# Side chains at the interface: a minibinder for a tail assembly chaperone

Our target was a tail assembly chaperone from Micrococcaceae, or possibly one domain of it.

Target sequence: MPVSKSRKGGRSTKKQYSFVKFEFEGFNDPFELPSFEQMPIGIIEAMEKGNISKIVGWLDSAGVDKSTLDDFRELSQEEVMPFTEAWGNGQPVGLGNSES

Starting minibinder: SEEEEEAEELDRILTREIRYLLRRFLRLIAEGSRGAERESEPVLPILIGLSLYRIAARAARAAAQ

Predicted structure:
């Protein structure tokens, strides 16, 4: 069955990411990153392939500011596992600043 | 050299573990979405951590030549 190739594609509305916030030893500012639960399947695949450009591109498109991305790029090999643990245990953003 | 051999062995080990975790994560999603998602939360952080660790290890080797 030939089908129309005319698709809009993509999300119908802009995705809003839920962020978590955590401090990490050795950095002046806390990290604010999207929660793991919101990582797209395509980025999980990029993780397995070691495609750091796609991973960083996703963080940028999700709204992580440039200075935070610069700090992320400075992580050393030995810091990665504890950093990921802190990220997974981060505090949801908005608990202290939200009206709700 | 011994340092290059150790780094290559670490990379092979990490690659094997990362691929195993990815296959397990995807299999759990395909077989039972709601339950697999809850069980896969520990798998996903470990997969992410090991993947970023391998990326950092590769970057360190590239810098050292």
């Amino acid at each position: 069955m030939p089908v129309s190739k005319s698709r809009k594609g993509g999300r119908s509305t802009k995705k809003q990411y839920s962020f978590v916030k955590f401090e990490f030893e050795g950095f002046n500012d806390p990290f604010e990153l999207p929660s793991f639960e919101q990582m797209p399947i395509g980025i999980i695949e990029a993780m397995e392939k070691g495609n750091i450009s796609k991973i960083v591109g996703w963080l940028d498109s999700a709204g992580v500011d440039k200075s935070t991305l610069d700090d992320f790029r400075e992580l050393s090999q030995e810091e990665v596992m504890p950093f990921t643990e802190a990220w997974g245990n981060g505090q949801p953003v908005g608990l202290g600043n939200s009206e709700s | 050299s011994e340092e290059e051999e150790e780094a290559e062995e670490l990379d092979r080990i990490l690659t094997r573990e990362i691929r195993y975790l990815l296959r397990r994560f995807l299999r759990l999603i395909a077989e039972g979405s709601r339950g697999a998602e809850r069980e896969s939360e520990p798998v996903l952080p470990i997969l992410i951590g090991l993947s970023l660790y391998r990326i950092a290890a590769r970057a360190a080797r590239a810098a050292a030549q």

Every structure and every change in binding that follows was computed, not measured.

## 1. P45Y and R54T

We began with two binder mutations, P45Y and R54T, and the result was a predicted loss. In the parent sequence, P45 had rested against target F36, while R54 hydrogen-bonded to the backbone of target E48. Threonine is probably too short to keep that bond, but the model could not place this candidate reliably, and either mutation might have been responsible.

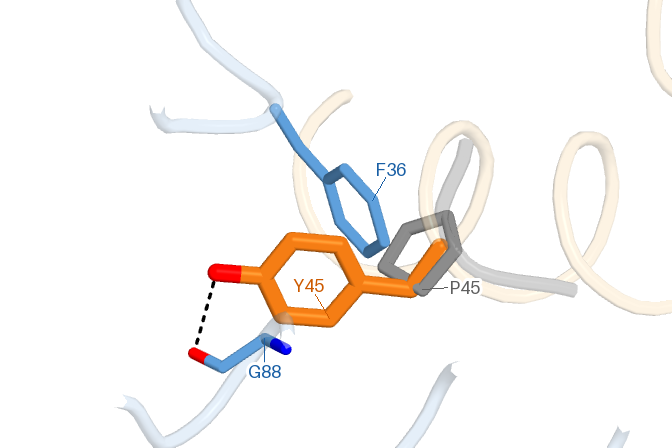
P45Y near target F36 and G88, with the old side chain gray, the new one orange and target residues blue, as in all the close-ups. Dashes in these pictures mark polar contacts in a single prediction; some don't hold up in repeat predictions, and the text doesn't count them.

## 2. I48G

With I48G, the binder became much less likely to bind, by the model. Consider what that isoleucine had touched: F36, M39, M47 and T84 of the target, a largely hydrophobic cluster. No dependable complex emerged, presumably because glycine removed that packing and also favors helices poorly.

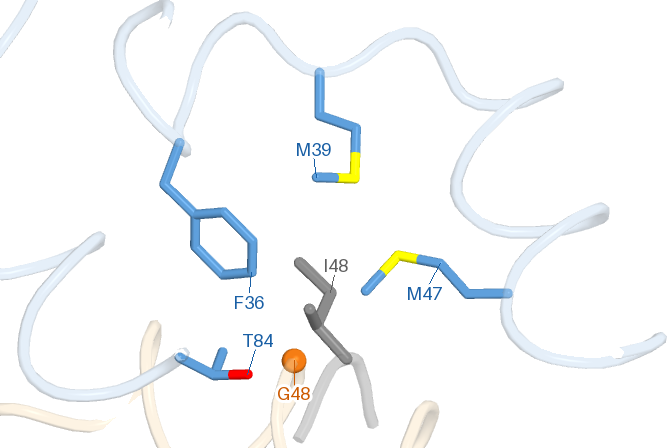
I48G with target F36, M39, M47 and T84.

## 3. L52Q

L52Q brought a large predicted loss. The binder's leucine had nestled against target M47 and F72, and without it the binding position was uncertain. Glutamine is similar in size, but these greasy neighbors probably offered its amide no hydrogen-bonding partner.

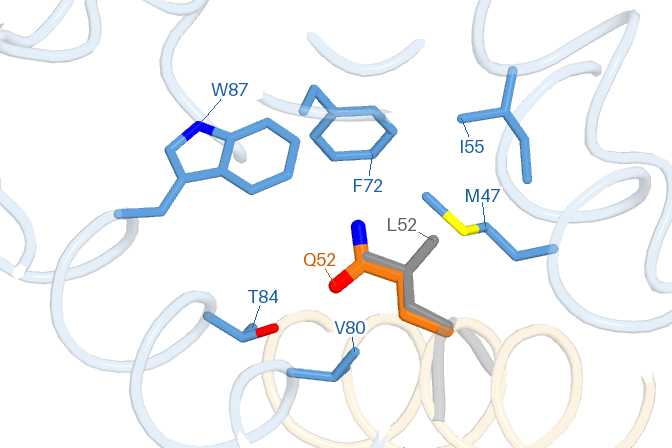
L52Q, overlaid on the earlier design's pose, with target M47, F72 and nearby residues.

## 4. L50K and A56H

Next came L50K with A56H, a candidate the model found far less likely to bind and could not dock convincingly. Binder L50 had leaned on target M81, and A56 on target Q77. A charge beside methionine could have hurt, as could a ring in alanine's small space.

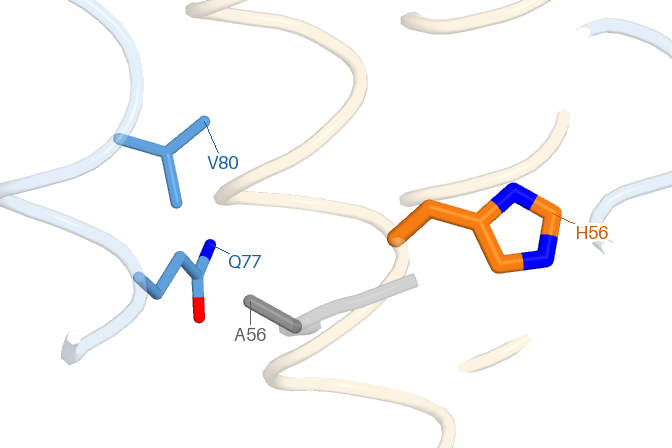
A56H, overlaid on the earlier design's pose, with target Q77 and V80.

## 5. A56L

A56L on its own gave a predicted loss. The binder's alanine had fitted against target Q77, whereas the leucine version found no well-defined position. Taken with the histidine candidate, this suggested little spare room there.

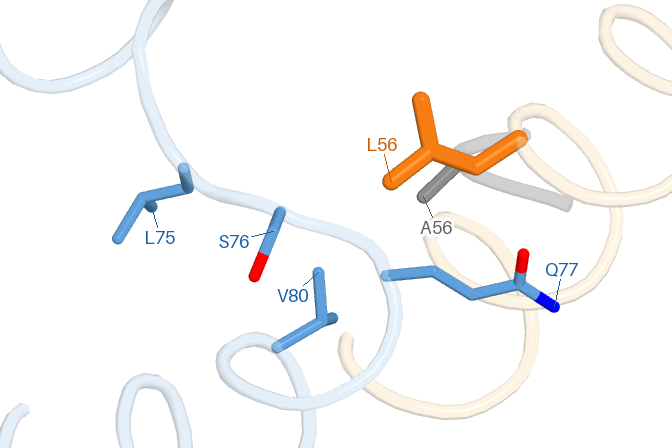
A56L with target L75, S76, Q77 and V80.

## 6. L44A

Trimming the binder with L44A made binding less likely, by the model. This second-helix leucine had spanned target F36 and I44. The new arrangement was uncertain, but a lone methyl group probably could not cover both hydrophobic side chains.

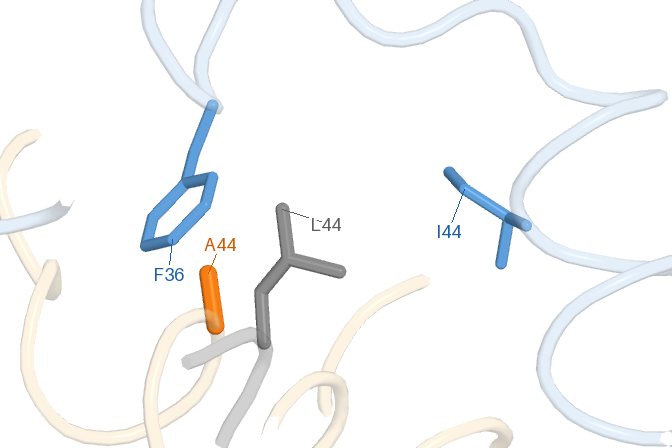
L44A with target F36 and I44.

## 7. L52I

What about L52I, a swap between isomers? It produced a large predicted loss, with no trustworthy complex to replace leucine's fit against target M47 and F72. Isoleucine is just as greasy but branches closer to the backbone, so shape apparently mattered here as well as hydrophobicity.

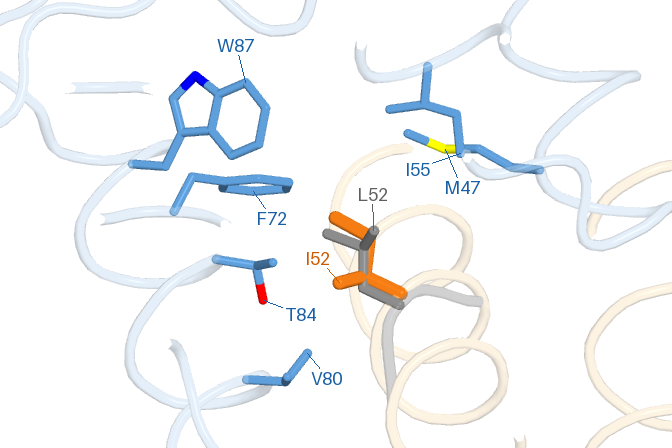
L52I with target M47, F72 and nearby residues.

## 8. G49N and I55Y

Pairing G49N with I55Y left the binder much less likely to bind in the model, and its placement unresolved. Binder G49 had only grazed target V80, M81 and T84, while binder I55 lay against target G50 and I52. Both mutations added bulk, and either might have held the helix off the surface.

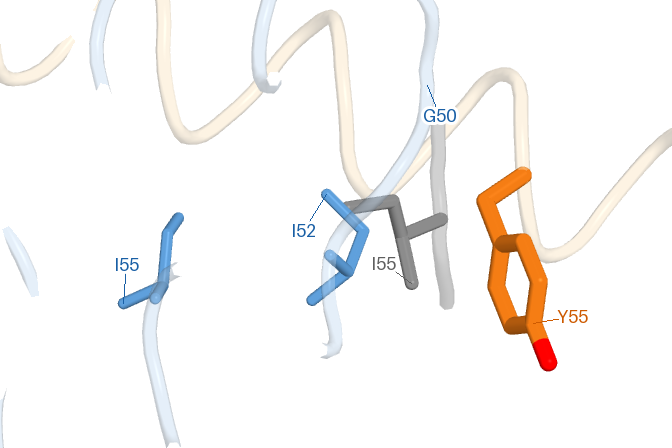
Binder I55Y with target G50, I52 and I55.

## 9. L50W and L52Y

Two aromatic mutations, L50W and L52Y, together gave a steep predicted loss. The leucines had met target M81 and target M47 and F72, respectively. Perhaps the rings were too large, though with no reliable structure and two changes, we could not single one out.

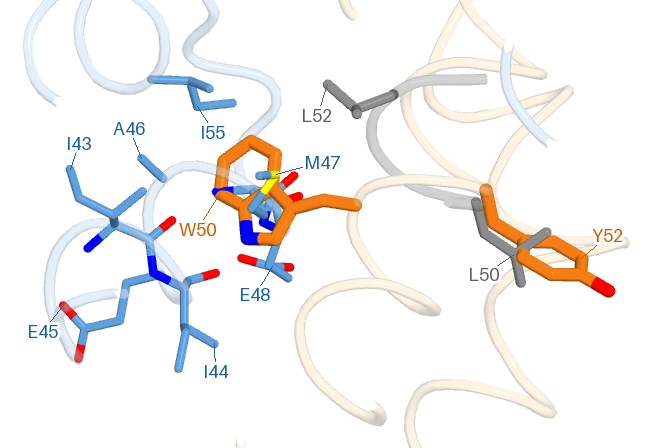
L52Y and L50W, overlaid on the earlier design's pose, with target I43 through E48 and I55.

## 10. G49Y and L52M

The candidate carrying G49Y and L52M was far less likely to bind, by the model, which settled on no clear complex. Tyrosine may have crowded target V80, M81 and T84, which glycine had merely skimmed. Methionine, though nonpolar, may also have missed leucine's fit against target M47 and F72.

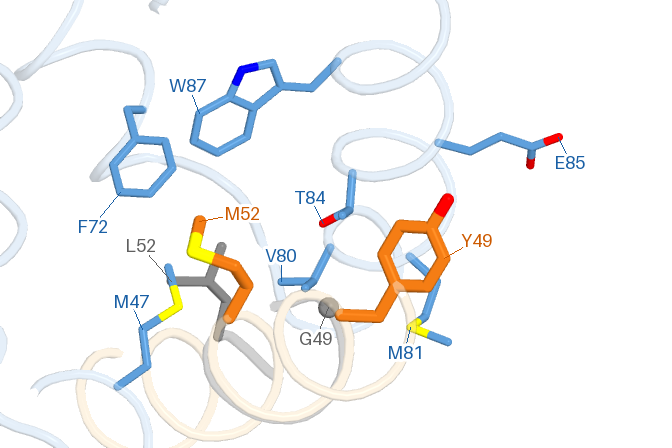
L52M and G49Y with target M47, F72, V80, M81, T84, E85 and W87.

## 11. L26Y

L26Y, in the binder's first helix, gave a predicted gain. Leucine had made no consistent contact with the target, but tyrosine reached target I41 and hydrogen-bonded to target E45. A nonpolar ring with a hydroxyl tip plausibly suited that mixed surface. This became the parent sequence.

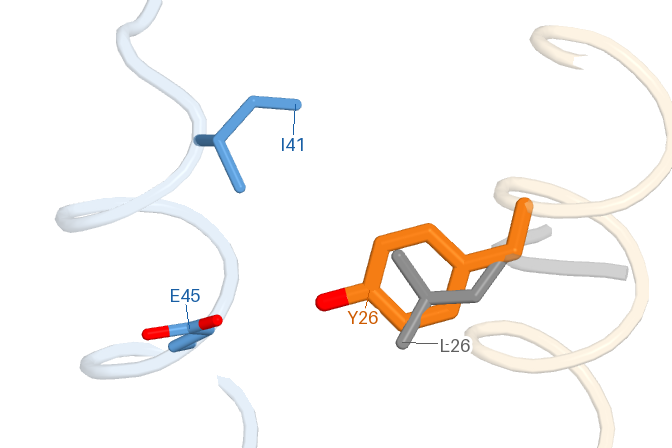
L26Y with target I41 and E45.

## 12. L47Y

Adding L47Y made the binder more likely to bind, by the model. Where leucine had just brushed target I44, tyrosine lay across target I44, M47 and E48, and hydrogen-bonded to the backbone of I44 and E48. The ring seemed to fill an underused patch, and the parent sequence now carried both tyrosines.

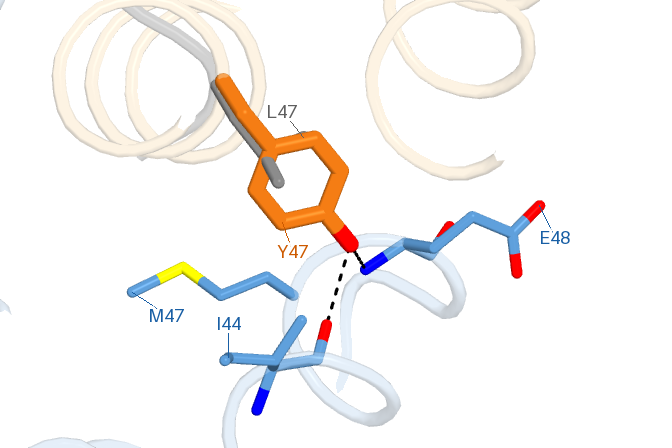
L47Y with target I44, M47 and E48.

## 13. P45H and Y47F

P45H with Y47F yielded a predicted gain. Histidine kept proline's contact with target F36 and added target G88. Phenylalanine gave up tyrosine's hydrogen bonds but still covered target I44, M47 and E48, suggesting that the ring mattered more than the hydroxyl. Neither mutation was tested alone on this parent, so the credit stayed with the pair, and both joined L26Y in the new parent sequence.

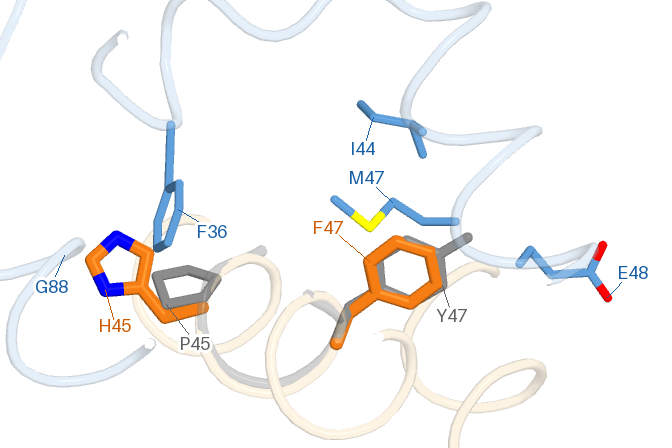
Y47F and P45H with target F36, I44, M47, E48 and G88.

## 14. F25K

F25K led to a large predicted loss and an uncertain binding position. By now, binder F25 made only glancing contact with target I44, so the contacts did not explain so big an effect. Possibly the ring helped hold the binder's own helices together.

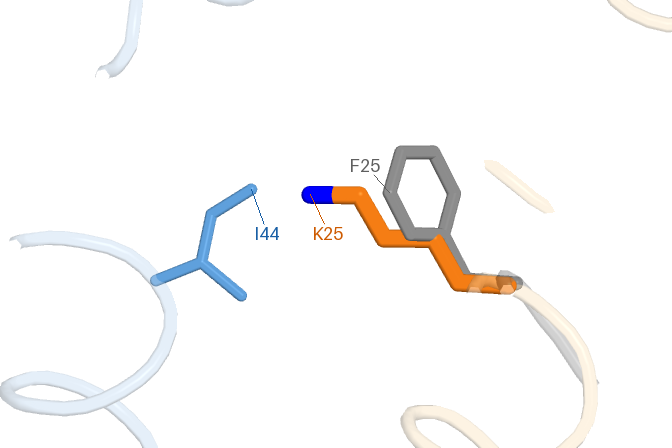
F25K, overlaid on the earlier design's pose, with target I44.

## 15. G49Y and A57S

Combining G49Y with A57S made binding much less likely, by the model. Here we could see the new contacts: tyrosine pressed against target M81, T84 and E85, while serine, like alanine before it, scarcely reached target Q77. Notice, though, that binder L50 lost its contact with target M81. The ring may have displaced useful packing, although serine's share remained unknown.

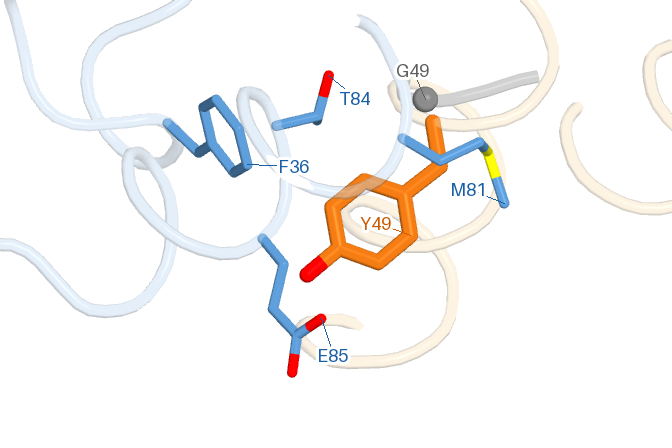
G49Y with target F36, M81, T84 and E85.

## 16. R54Y and A57G

For R54Y with A57G, the predicted loss was large, and the model found no convincing placement. Binder R54 had hydrogen-bonded to the backbone of target E48, and A57 had lightly touched target Q77. Tyrosine may have forfeited that bond, as threonine may have earlier, or glycine may have loosened the helix.

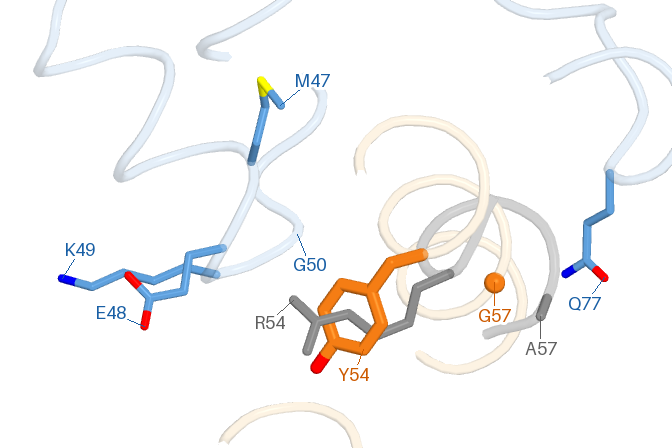
R54Y and A57G with target M47, E48, K49, G50 and Q77.

## What the predictions favored

The best design was candidate 13, which differed from the start by L26Y, P45H and L47F. By the model, it was far more likely to bind than the starting binder, and its interface was predicted with confidence.

Final sequence: SEEEEEAEELDRILTREIRYLLRRFYRLIAEGSRGAERESEPVLHIFIGLSLYRIAARAARAAAQ

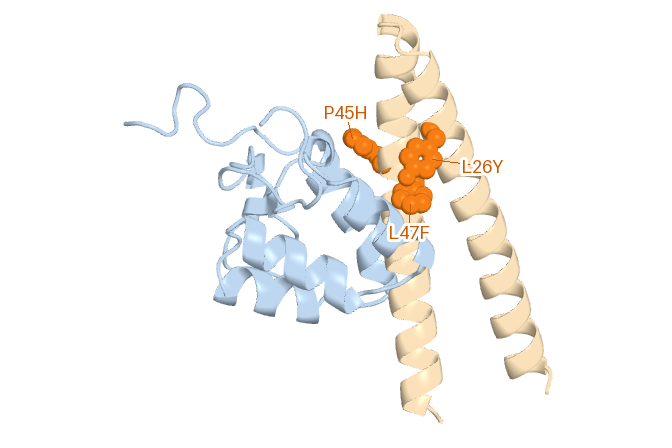
The whole final complex, with the target pale blue, the binder pale orange and side chains that differ from the start as orange spheres.

So what did this target want? The predictions favored a closely fitted, mostly hydrophobic face on the binder's second helix. That meant I48 against target F36, M39, M47 and T84, L44 on target F36, and leucine specifically at binder position 52, against target M47. They also favored an aromatic ring at binder position 47, over target I44, M47 and E48, with F47 and H45 supported as a pair. Binder L50 and I55 extended the nonpolar face, though neither was mutated alone.

Around that core, binder Y53 hydrogen-bonded to target Q77, R54 reached the backbone of target E48, and the first helix met E48 through I18, L22 and a salt bridge from R19. Tyrosine was favored at binder position 26, although its contacts did not persist in the final prediction. Binder E41 sat near target E37, a possible repulsion left untested.

The predictions argued against shrinking binder L44 or I48, replacing L52 even conservatively, putting lysine in place of F25, or enlarging A56. They probably favored keeping G49 and R54 too, though those changed only in pairs. Extra bulk appeared useful where it reached open surface, and costly where the helix already lay close to the target.